Design review of an antibody Fv against a DUF6471 domain-containing protein

The starting design is an antibody Fv that sits against a mostly helical surface of a DUF6471 domain-containing protein from Gammaproteobacteria, chiefly through its heavy chain. All structures and effects on binding described here come from computation, and none from experiment.

Target sequence: MSQKNHETAHEKTDSTIPSLAADWRQLVQRLLKAEMSKRGTKYQDLSDRLSNIGIHQSADNLRNKVNKGIMGADLLLQIMYVLNMRKIERDDIIDIFTDLGSPLE

Starting design: VH: EVQLVESGAEVKKPGSSVKVSCKASGGTFSSYVISWVRQAPGQGLEWMGRINLKFDTARYAQKFQGRVTITADESTSTAYMELSSLRSEDTAVYYCARVVRKNGVLLMDYWGQGTTVTVSS VL: QSALTQPASVSGSLGQSVTISCTGTSSDVRYLSSLSWYQQHPGKAPNLMIYDTNRASGVSNRFSGSKSGNTASLTISGLQAEDEADYYCSSLADSGGFVFGGGTKLTVL

A model of the two together, with the target as the first chain:
């Protein structure tokens, strides 16, 4: 029984630490959707822009990856590039988590 | 300059709902965060909730969860607060306020003029 | 009862200084995260005065804020008649919502 033995050092029962990957996946989704909305960019447009730099992702695949907040770091950077997204602000990360009820402080 | 202008006073019966509007001017409304804060006669300020338009998130005070809904219409630059199942203790002035982060502090820098809601039979 | 405790009233004479305290008495506000102070004159909306220890734009340097541990203080020096108002502290709770103190009525004698 390799799980749940005594001596587990889990102290993270508090509400100030985000639960695992689900909250961080929401962060990716919300950041990218906000940028796409600001620029009026739809997923087919995003697909076309990526194709222009040699990256082949269908609009449906991009929609799925953005909605799940799961993609490779390289695809994230490629999306930021073709959207002309200049930066990810630390304060935006903090504010999203605060609104989700899991302040990072 | 940022301004928040709220809808006019309302008189409501117990059990009904009220929807207060908050029209913003100045700045970029699609990136606003709007809080709703109420104040019963002779009482203190009470935070109800906020909506973050940039990231499409909302947060509600536990006391109002299930009775309050905060929405916005970007085409009219207007935020809304709807409170349902009204009771006499919901008689208050309802403020909207813009939330910003300055120097790591989340604060309310511009306030609407307040909307008086009276709940009486 | 608010989790941020303020005295119900304070008073001071013209030209004197007064201090209004705000204490986070519950675990979800003890750190006074995103501490702010608001002034409210009768019949008017609240107005931001201090965020953490910084004055908001256009606020007189007679207003200053400090914070130590679970207690914050708003100090008003050189009291003037127009300082007579209600003052509220606020903090961001661990749940991500705002909490206001109960408010302090300042009377200028």
């Amino acid at each position: 029984m390799s799980q749940k033995n005594h001596e587990t050092a889990h102290e993270k029962t508090d509400s100030t630490i985000p639960s695992l990957a689900a909250d961080w996946r929401q962060l990716v989704q919300r950041l990218l959707k906000a940028e796409m909305s600001k620029r009026g960019t739809k997923y087919q447009d995003l697909s076309d822009r990526l194709s222009n730099i040699g990256i082949h992702q269908s609009a449906d695949n991009l929609r799925n990856k953005v909605n799940k907040g799961i993609m490779g770091a390289d695809l994230l950077l490629q999306i930021m590039y073709v959207l002309n997204m200049r930066k990810i602000e630390r304060d935006d990360i903090i504010d999203i988590f605060t609104d989700l009820g899991s302040p990072l402080e | 300059e940022v301004q928040l202008v709220e809808s006019g006073a309302e008189v409501k019966k117990p059990g009904s709902s009220v929807k207060v509007s908050c029209k913003a001017s100045g700045g970029t409304f699609s990136s606003y965060v709007i809080s709703w804060v109420r104040q019963a006669p002779g009482q203190g300020l009470e935070w109800m909730g906020r909506i973050n338009l940039k990231f499409d998130t909302a947060r509600y005070a536990q006391k109002f969860q299930g009775r309050v809904t905060i929405t916005a219409d970007e085409s009219t630059s207007t935020a809304y607060m709807e409170l349902s199942s009204l009771r006499s203790e919901d008689t208050a002035v309802y403020y909207c306020a813009r939330v910003v982060r300055k120097n790591g502090v989340l604060l309310m820098d511009y306030w609407g003029q307040g909307t008086t809601v009276t709940v009486s039979s | 009862q608010s989790a941020l405790t303020q005295p119900a009233s304070v008073s001071g004479s013209l030209g004197q200084s007064v201090t209004i305290s705000c204490t986070g008495t519950s675990s979800d506000v003890r750190y006074l995260s995103s501490l702010s102070w608001y002034q409210q004159h009768p019949g008017k909306a609240p107005n931001l005065m201090i965020y953490d220890t910084n004055r908001a734009s256009g606020v007189s340097n007679r207003f200053s804020g400090s914070k130590s541990g679970n207690t914050a203080s708003l100090t008003i020096s050189g009291l003037q008649a127009e300082d007579e108002a209600d003052y509220y502290c606020s903090s961001l709770a661990d749940s991500g919502g705002f909490v206001f103190g109960g408010g302090t009525k300042l009377t200028v004698l």

Residues are numbered sequentially along each chain, not by an antibody convention. Heavy-chain and light-chain residues belong to the binder.

CDR-H2 supplies most of the starting contacts. Around target Asp99, heavy-chain Arg50 forms a salt bridge, Asn52 and Thr57 form hydrogen bonds, and Arg59 packs alongside. Heavy-chain Lys54 pairs with target Asp92, while heavy-chain Phe55 lies against target Arg30, Leu31, Ala34, Asp92 and Ile96. In CDR-H3, heavy-chain Arg101 pairs with target Asp95, and light-chain Leu92 rests on target Thr98. Each variant is made from the baseline, meaning the best design so far, and compared with it.

1. With tryptophan in place of heavy-chain Thr57, in CDR-H2, the binder is expected to bind far less tightly. Threonine fits against target Arg30 and Asp99 and hydrogen-bonds to the latter. The tryptophan variant cannot be placed reliably, so its contacts are unknown, though the indole may simply be too large for the site.

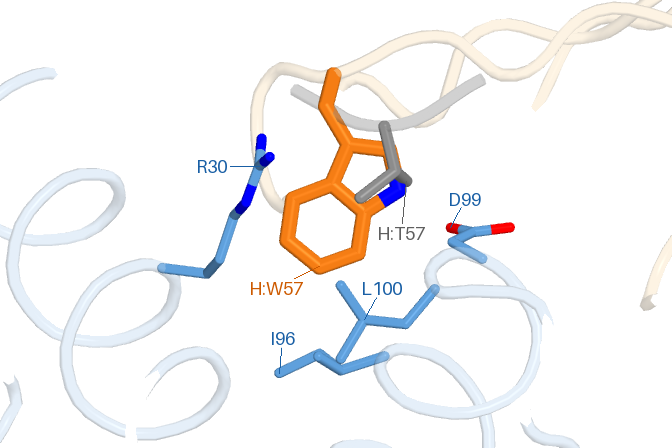
Tryptophan in place of heavy-chain Thr57, with the old side chain gray, the new one orange, and target Arg30, Ile96, Asp99 and Leu100 blue. Only one of the repeated predictions is pictured each time, with dashes for its possible hydrogen bonds; the discussion ignores those that don't recur across predictions.

2. The binder bearing glutamine in place of heavy-chain Arg59, in CDR-H2, is predicted to outperform the baseline. Arginine lies against target Asp99 and Gly101, whereas glutamine only grazes these and Thr98. Light-chain Leu92 also loses its contact with target Thr98. These sparser contacts do not explain the gain. The mutation is carried forward.

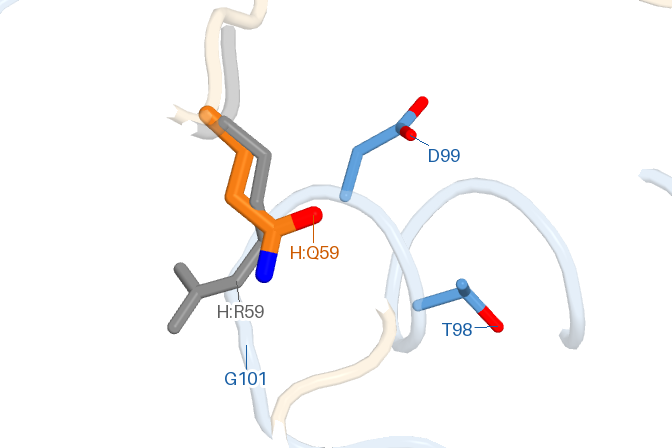
Glutamine in place of heavy-chain Arg59 near target Thr98, Asp99 and Gly101, with the old binder overlaid on the new pose.

3. With histidine in place of heavy-chain Phe55, in CDR-H2, the modelled hold on the target is looser than the baseline's. Histidine hydrogen-bonds to target Asp92 and still meets Ile96, but gives up the phenylalanine's contacts with Arg30, Leu31 and Ala34. The binder shifts, and the backbone hydrogen bonds from heavy-chain positions 55 and 56 to target Arg30 disappear. A smaller, polar ring probably covers this largely nonpolar patch less well.

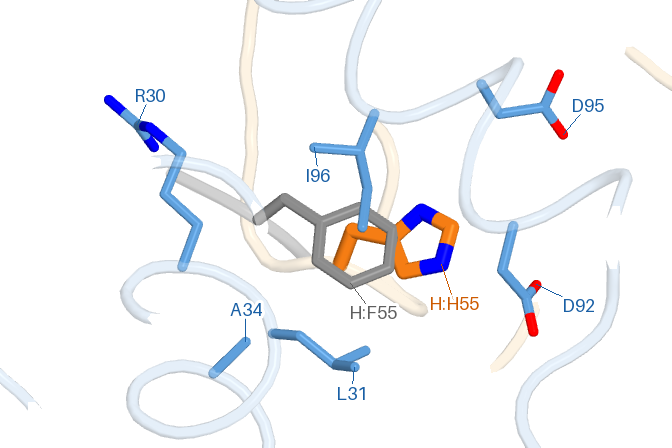
Histidine in place of heavy-chain Phe55, with target Arg30, Leu31, Ala34, Asp92, Asp95 and Ile96.

4. There is reason to expect that leucine in place of heavy-chain Asp56, in CDR-H2, makes binding neither stronger nor weaker. Backbone hydrogen bonds to target His6 and Arg30 give way to packing against Ala34. In the shifted pose, heavy-chain Ser30, Leu53 and Glu74 engage target Lys38, while heavy-chain Phe55 and Thr57 lose some packing. The gains and losses appear to cancel, and Asp56 stays.

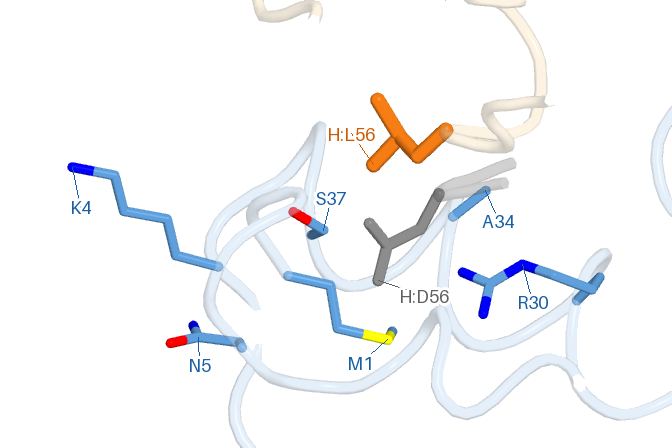
Leucine in place of heavy-chain Asp56, with target residues including Arg30, Ala34 and Ser37.

5. According to the prediction, the variant with lysine in place of heavy-chain Val33, in CDR-H1, binds better than the baseline. Valine makes no consistent contact, but lysine reaches target Asp95, packing against it and forming a salt bridge. Its length and positive charge seem well matched to this acidic helix. Lys33 joins the baseline.

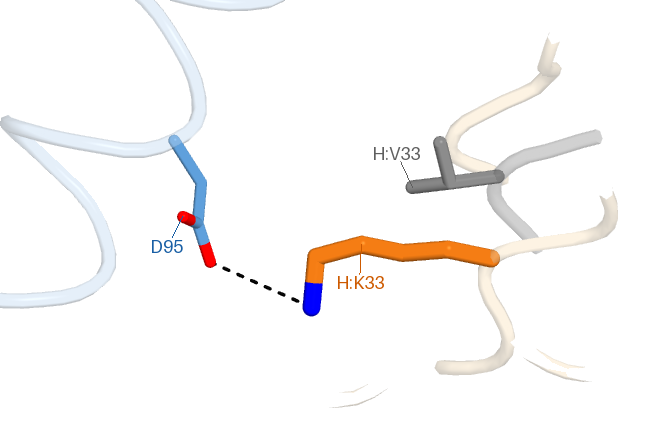
Lysine in place of heavy-chain Val33, with target Asp95.

6. With serine in place of light-chain Asp94, in CDR-L3, the binder is expected to bind about as tightly as before. Either residue only brushes target Gly101 and Pro103, which suggests that the charge matters little at this edge of the interface. The mutation is not kept.

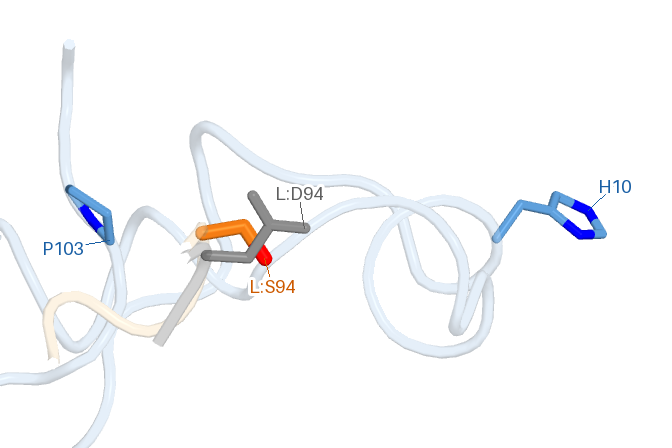
Serine in place of light-chain Asp94, with target His10 and Pro103.

7. The binder bearing isoleucine in place of heavy-chain Thr57 outperforms the baseline in the calculation. Isoleucine forfeits the hydrogen bond to target Asp99, but keeps the packing against Arg30 and Asp99 and extends it to Ile96 and Leu100. Heavy-chain Gln59 also settles against target Asp99. The added nonpolar contact probably outweighs the lost bond, without demanding the room that tryptophan would. Ile57 is carried forward.

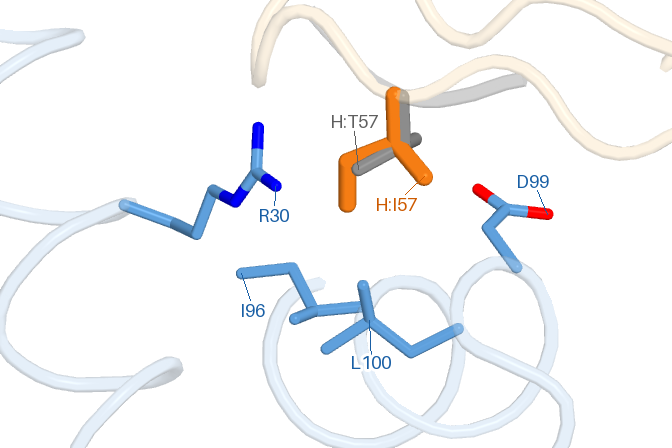
Isoleucine in place of heavy-chain Thr57, with target Arg30, Ile96, Asp99 and Leu100.

8. Judged against the baseline, lysine in place of heavy-chain Gln59 gives a predicted hold that is neither firmer nor looser. Both side chains lie against target Asp99. Lysine forms no salt bridge there, which may be why its charge brings no benefit. Gln59 stays.

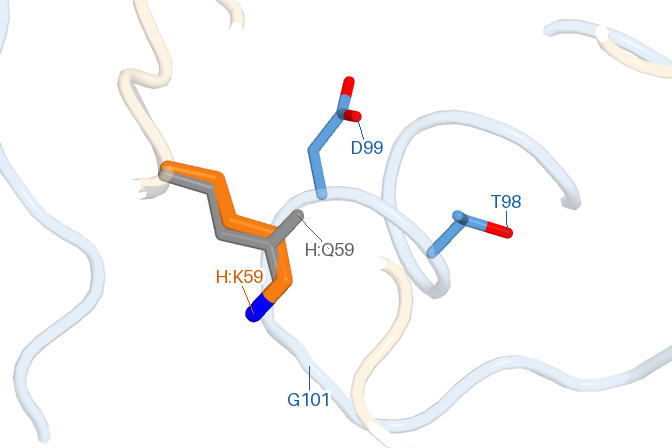
Lysine in place of heavy-chain Gln59 near target Thr98, Asp99 and Gly101, with the old binder overlaid on the new pose.

9. There is reason to expect that aspartate in place of heavy-chain Lys33 makes binding much weaker. The salt bridge and packing with target Asp95 vanish, and the new carboxylate sits close to target Asp99. An attraction has probably been exchanged for a repulsion.

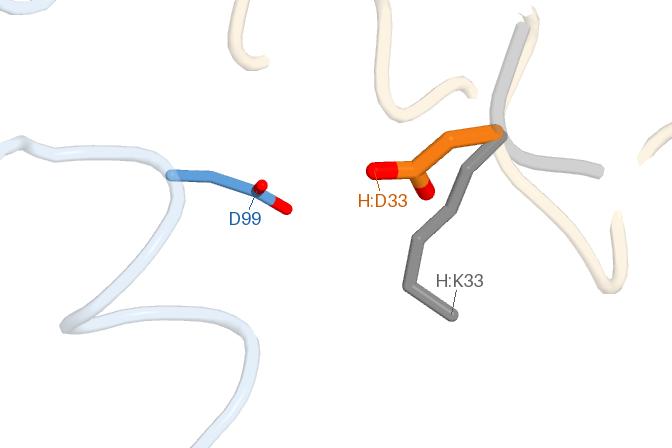
Aspartate in place of heavy-chain Lys33 near target Asp99, with the old binder overlaid on the new pose.

10. According to the prediction, the variant with histidine in place of heavy-chain Asn52, in CDR-H2, binds worse than the baseline. Histidine preserves the hydrogen bond to target Asp99 and adds packing there. However, the binder moves, and heavy-chain Lys33 no longer packs against target Asp95. Accommodating the ring seems to come at a neighbor's expense.

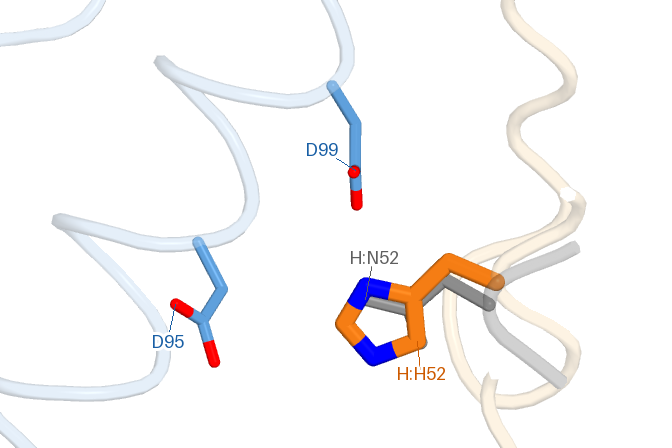
Histidine in place of heavy-chain Asn52, with target Asp95 and Asp99.

11. With arginine in place of heavy-chain Gln59, restoring the starting residue, the binder is expected to bind about as tightly. The pose adjusts, and arginine keeps the contact with target Asp99, reaches Gly101 and hydrogen-bonds to the Leu100 backbone. Light-chain Leu92 regains target Thr98. The contacts do not explain the tie, but glutamine's earlier advantage may depend on context, since heavy-chain Lys33 and Ile57 have since arrived. The baseline keeps glutamine.

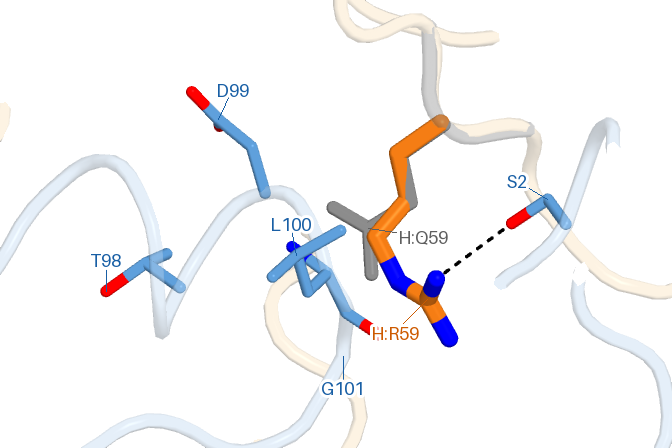
Arginine in place of heavy-chain Gln59 near target Thr98, Asp99, Leu100 and Gly101, with the old binder overlaid on the new pose.

12. The binder bearing alanine in place of heavy-chain Lys33 is predicted to underperform the baseline. Alanine has no lasting contact with the target, so the salt bridge to Asp95 is lost, and heavy-chain Gln59 also loses its packing against target Asp99. The penalty is milder than with aspartate, suggesting that removing the lysine and introducing a negative charge carry separate costs.

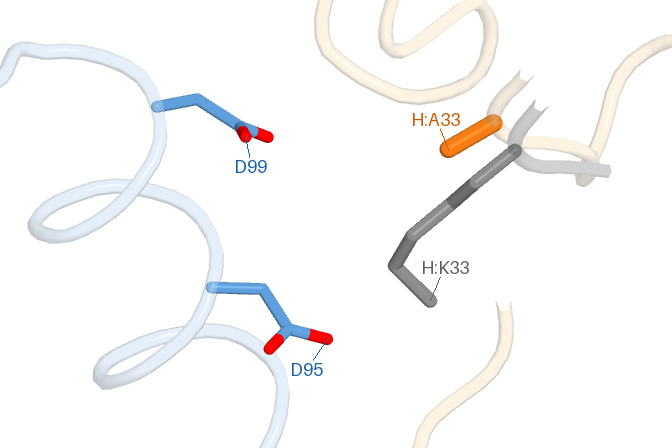
Alanine in place of heavy-chain Lys33, with target Asp95 and Asp99.

13. With serine in place of heavy-chain Gln59, the computed hold on the target is about as firm as the baseline's. Packing against target Asp99 is traded for a hydrogen bond to its backbone. The position appears to accept polar side chains of quite different lengths, and the baseline is unchanged.

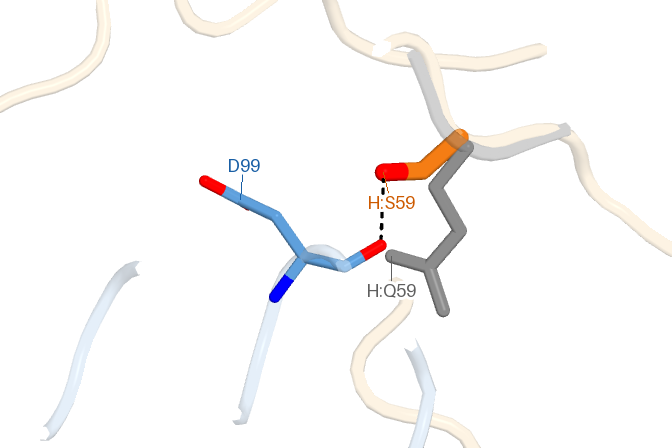
Serine in place of heavy-chain Gln59 near target Asp99, with the old binder overlaid on the new pose.

14. Lysine in place of heavy-chain Asn52 can be expected to make binding much weaker. Asparagine hydrogen-bonds to target Asp99, while the lysine variant yields no trustworthy pose from which to read contacts. Taken with the histidine result, this suggests that fit matters more here than complementary charge.

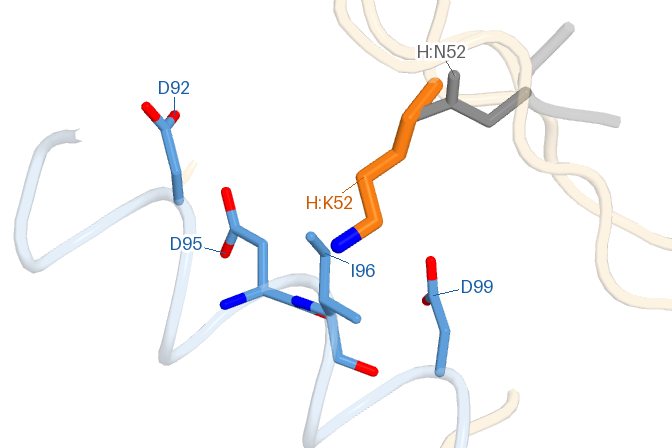
Lysine in place of heavy-chain Asn52, with target Asp92, Asp95, Ile96 and Asp99.

15. According to the prediction, the variant with phenylalanine in place of light-chain Gly96, in CDR-L3, binds far worse than the baseline. Glycine lightly touches target Thr98 and Pro103, whereas phenylalanine rests against Gly101. That change alone does not account for so large a loss. The ring may crowd the interface, or the loop may need glycine's flexibility.

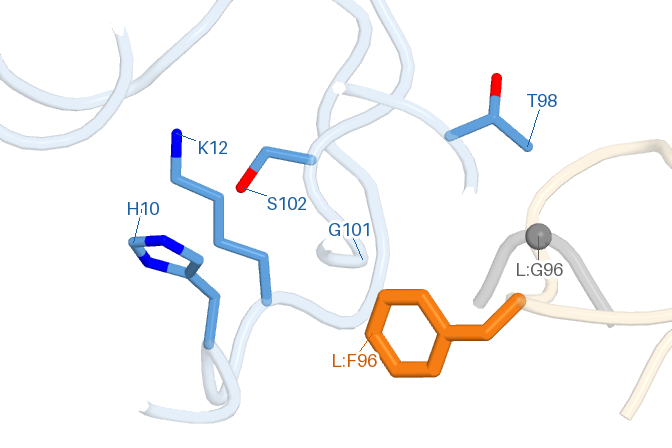
Phenylalanine in place of light-chain Gly96 near target Thr98, Gly101 and Ser102, with the old binder overlaid on the new pose.

The best design overall is variant 7, which carries heavy-chain Lys33, Ile57 and Gln59. It is predicted to bind far better than the starting design, and its interface is modelled with confidence.

Final design: VH: EVQLVESGAEVKKPGSSVKVSCKASGGTFSSYKISWVRQAPGQGLEWMGRINLKFDIAQYAQKFQGRVTITADESTSTAYMELSSLRSEDTAVYYCARVVRKNGVLLMDYWGQGTTVTVSS VL: QSALTQPASVSGSLGQSVTISCTGTSSDVRYLSSLSWYQQHPGKAPNLMIYDTNRASGVSNRFSGSKSGNTASLTISGLQAEDEADYYCSSLADSGGFVFGGGTKLTVL

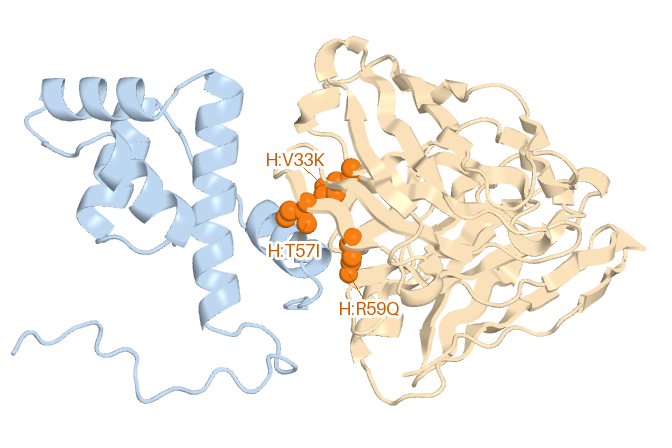
The whole final complex, with the target pale blue, the binder pale orange, and side chains that differ from the start as orange spheres.

The predictions favor a binder that meets the target's acidic helix with well-placed positive charges: heavy-chain Lys33 and Arg101 at target Asp95, heavy-chain Lys54 at target Asp92, and heavy-chain Arg50 at target Asp99. Of these, only position 33 is tested by mutation. They also favor nonpolar packing around target Arg30 and Ile96, from phenylalanine at heavy-chain 55 and isoleucine at 57, together with a compact asparagine at heavy-chain 52 to hydrogen-bond with target Asp99. Heavy-chain 56 and light-chain 94 tolerate the substitutions tried, as does heavy-chain 59 once Lys33 and Ile57 are present. On the heavy chain, the predictions argue against a short or acidic residue at 33, larger side chains at 52 even if positively charged, a polar ring at 55 and a very bulky one at 57. On the light chain, they favor keeping Gly96 over a large aromatic residue.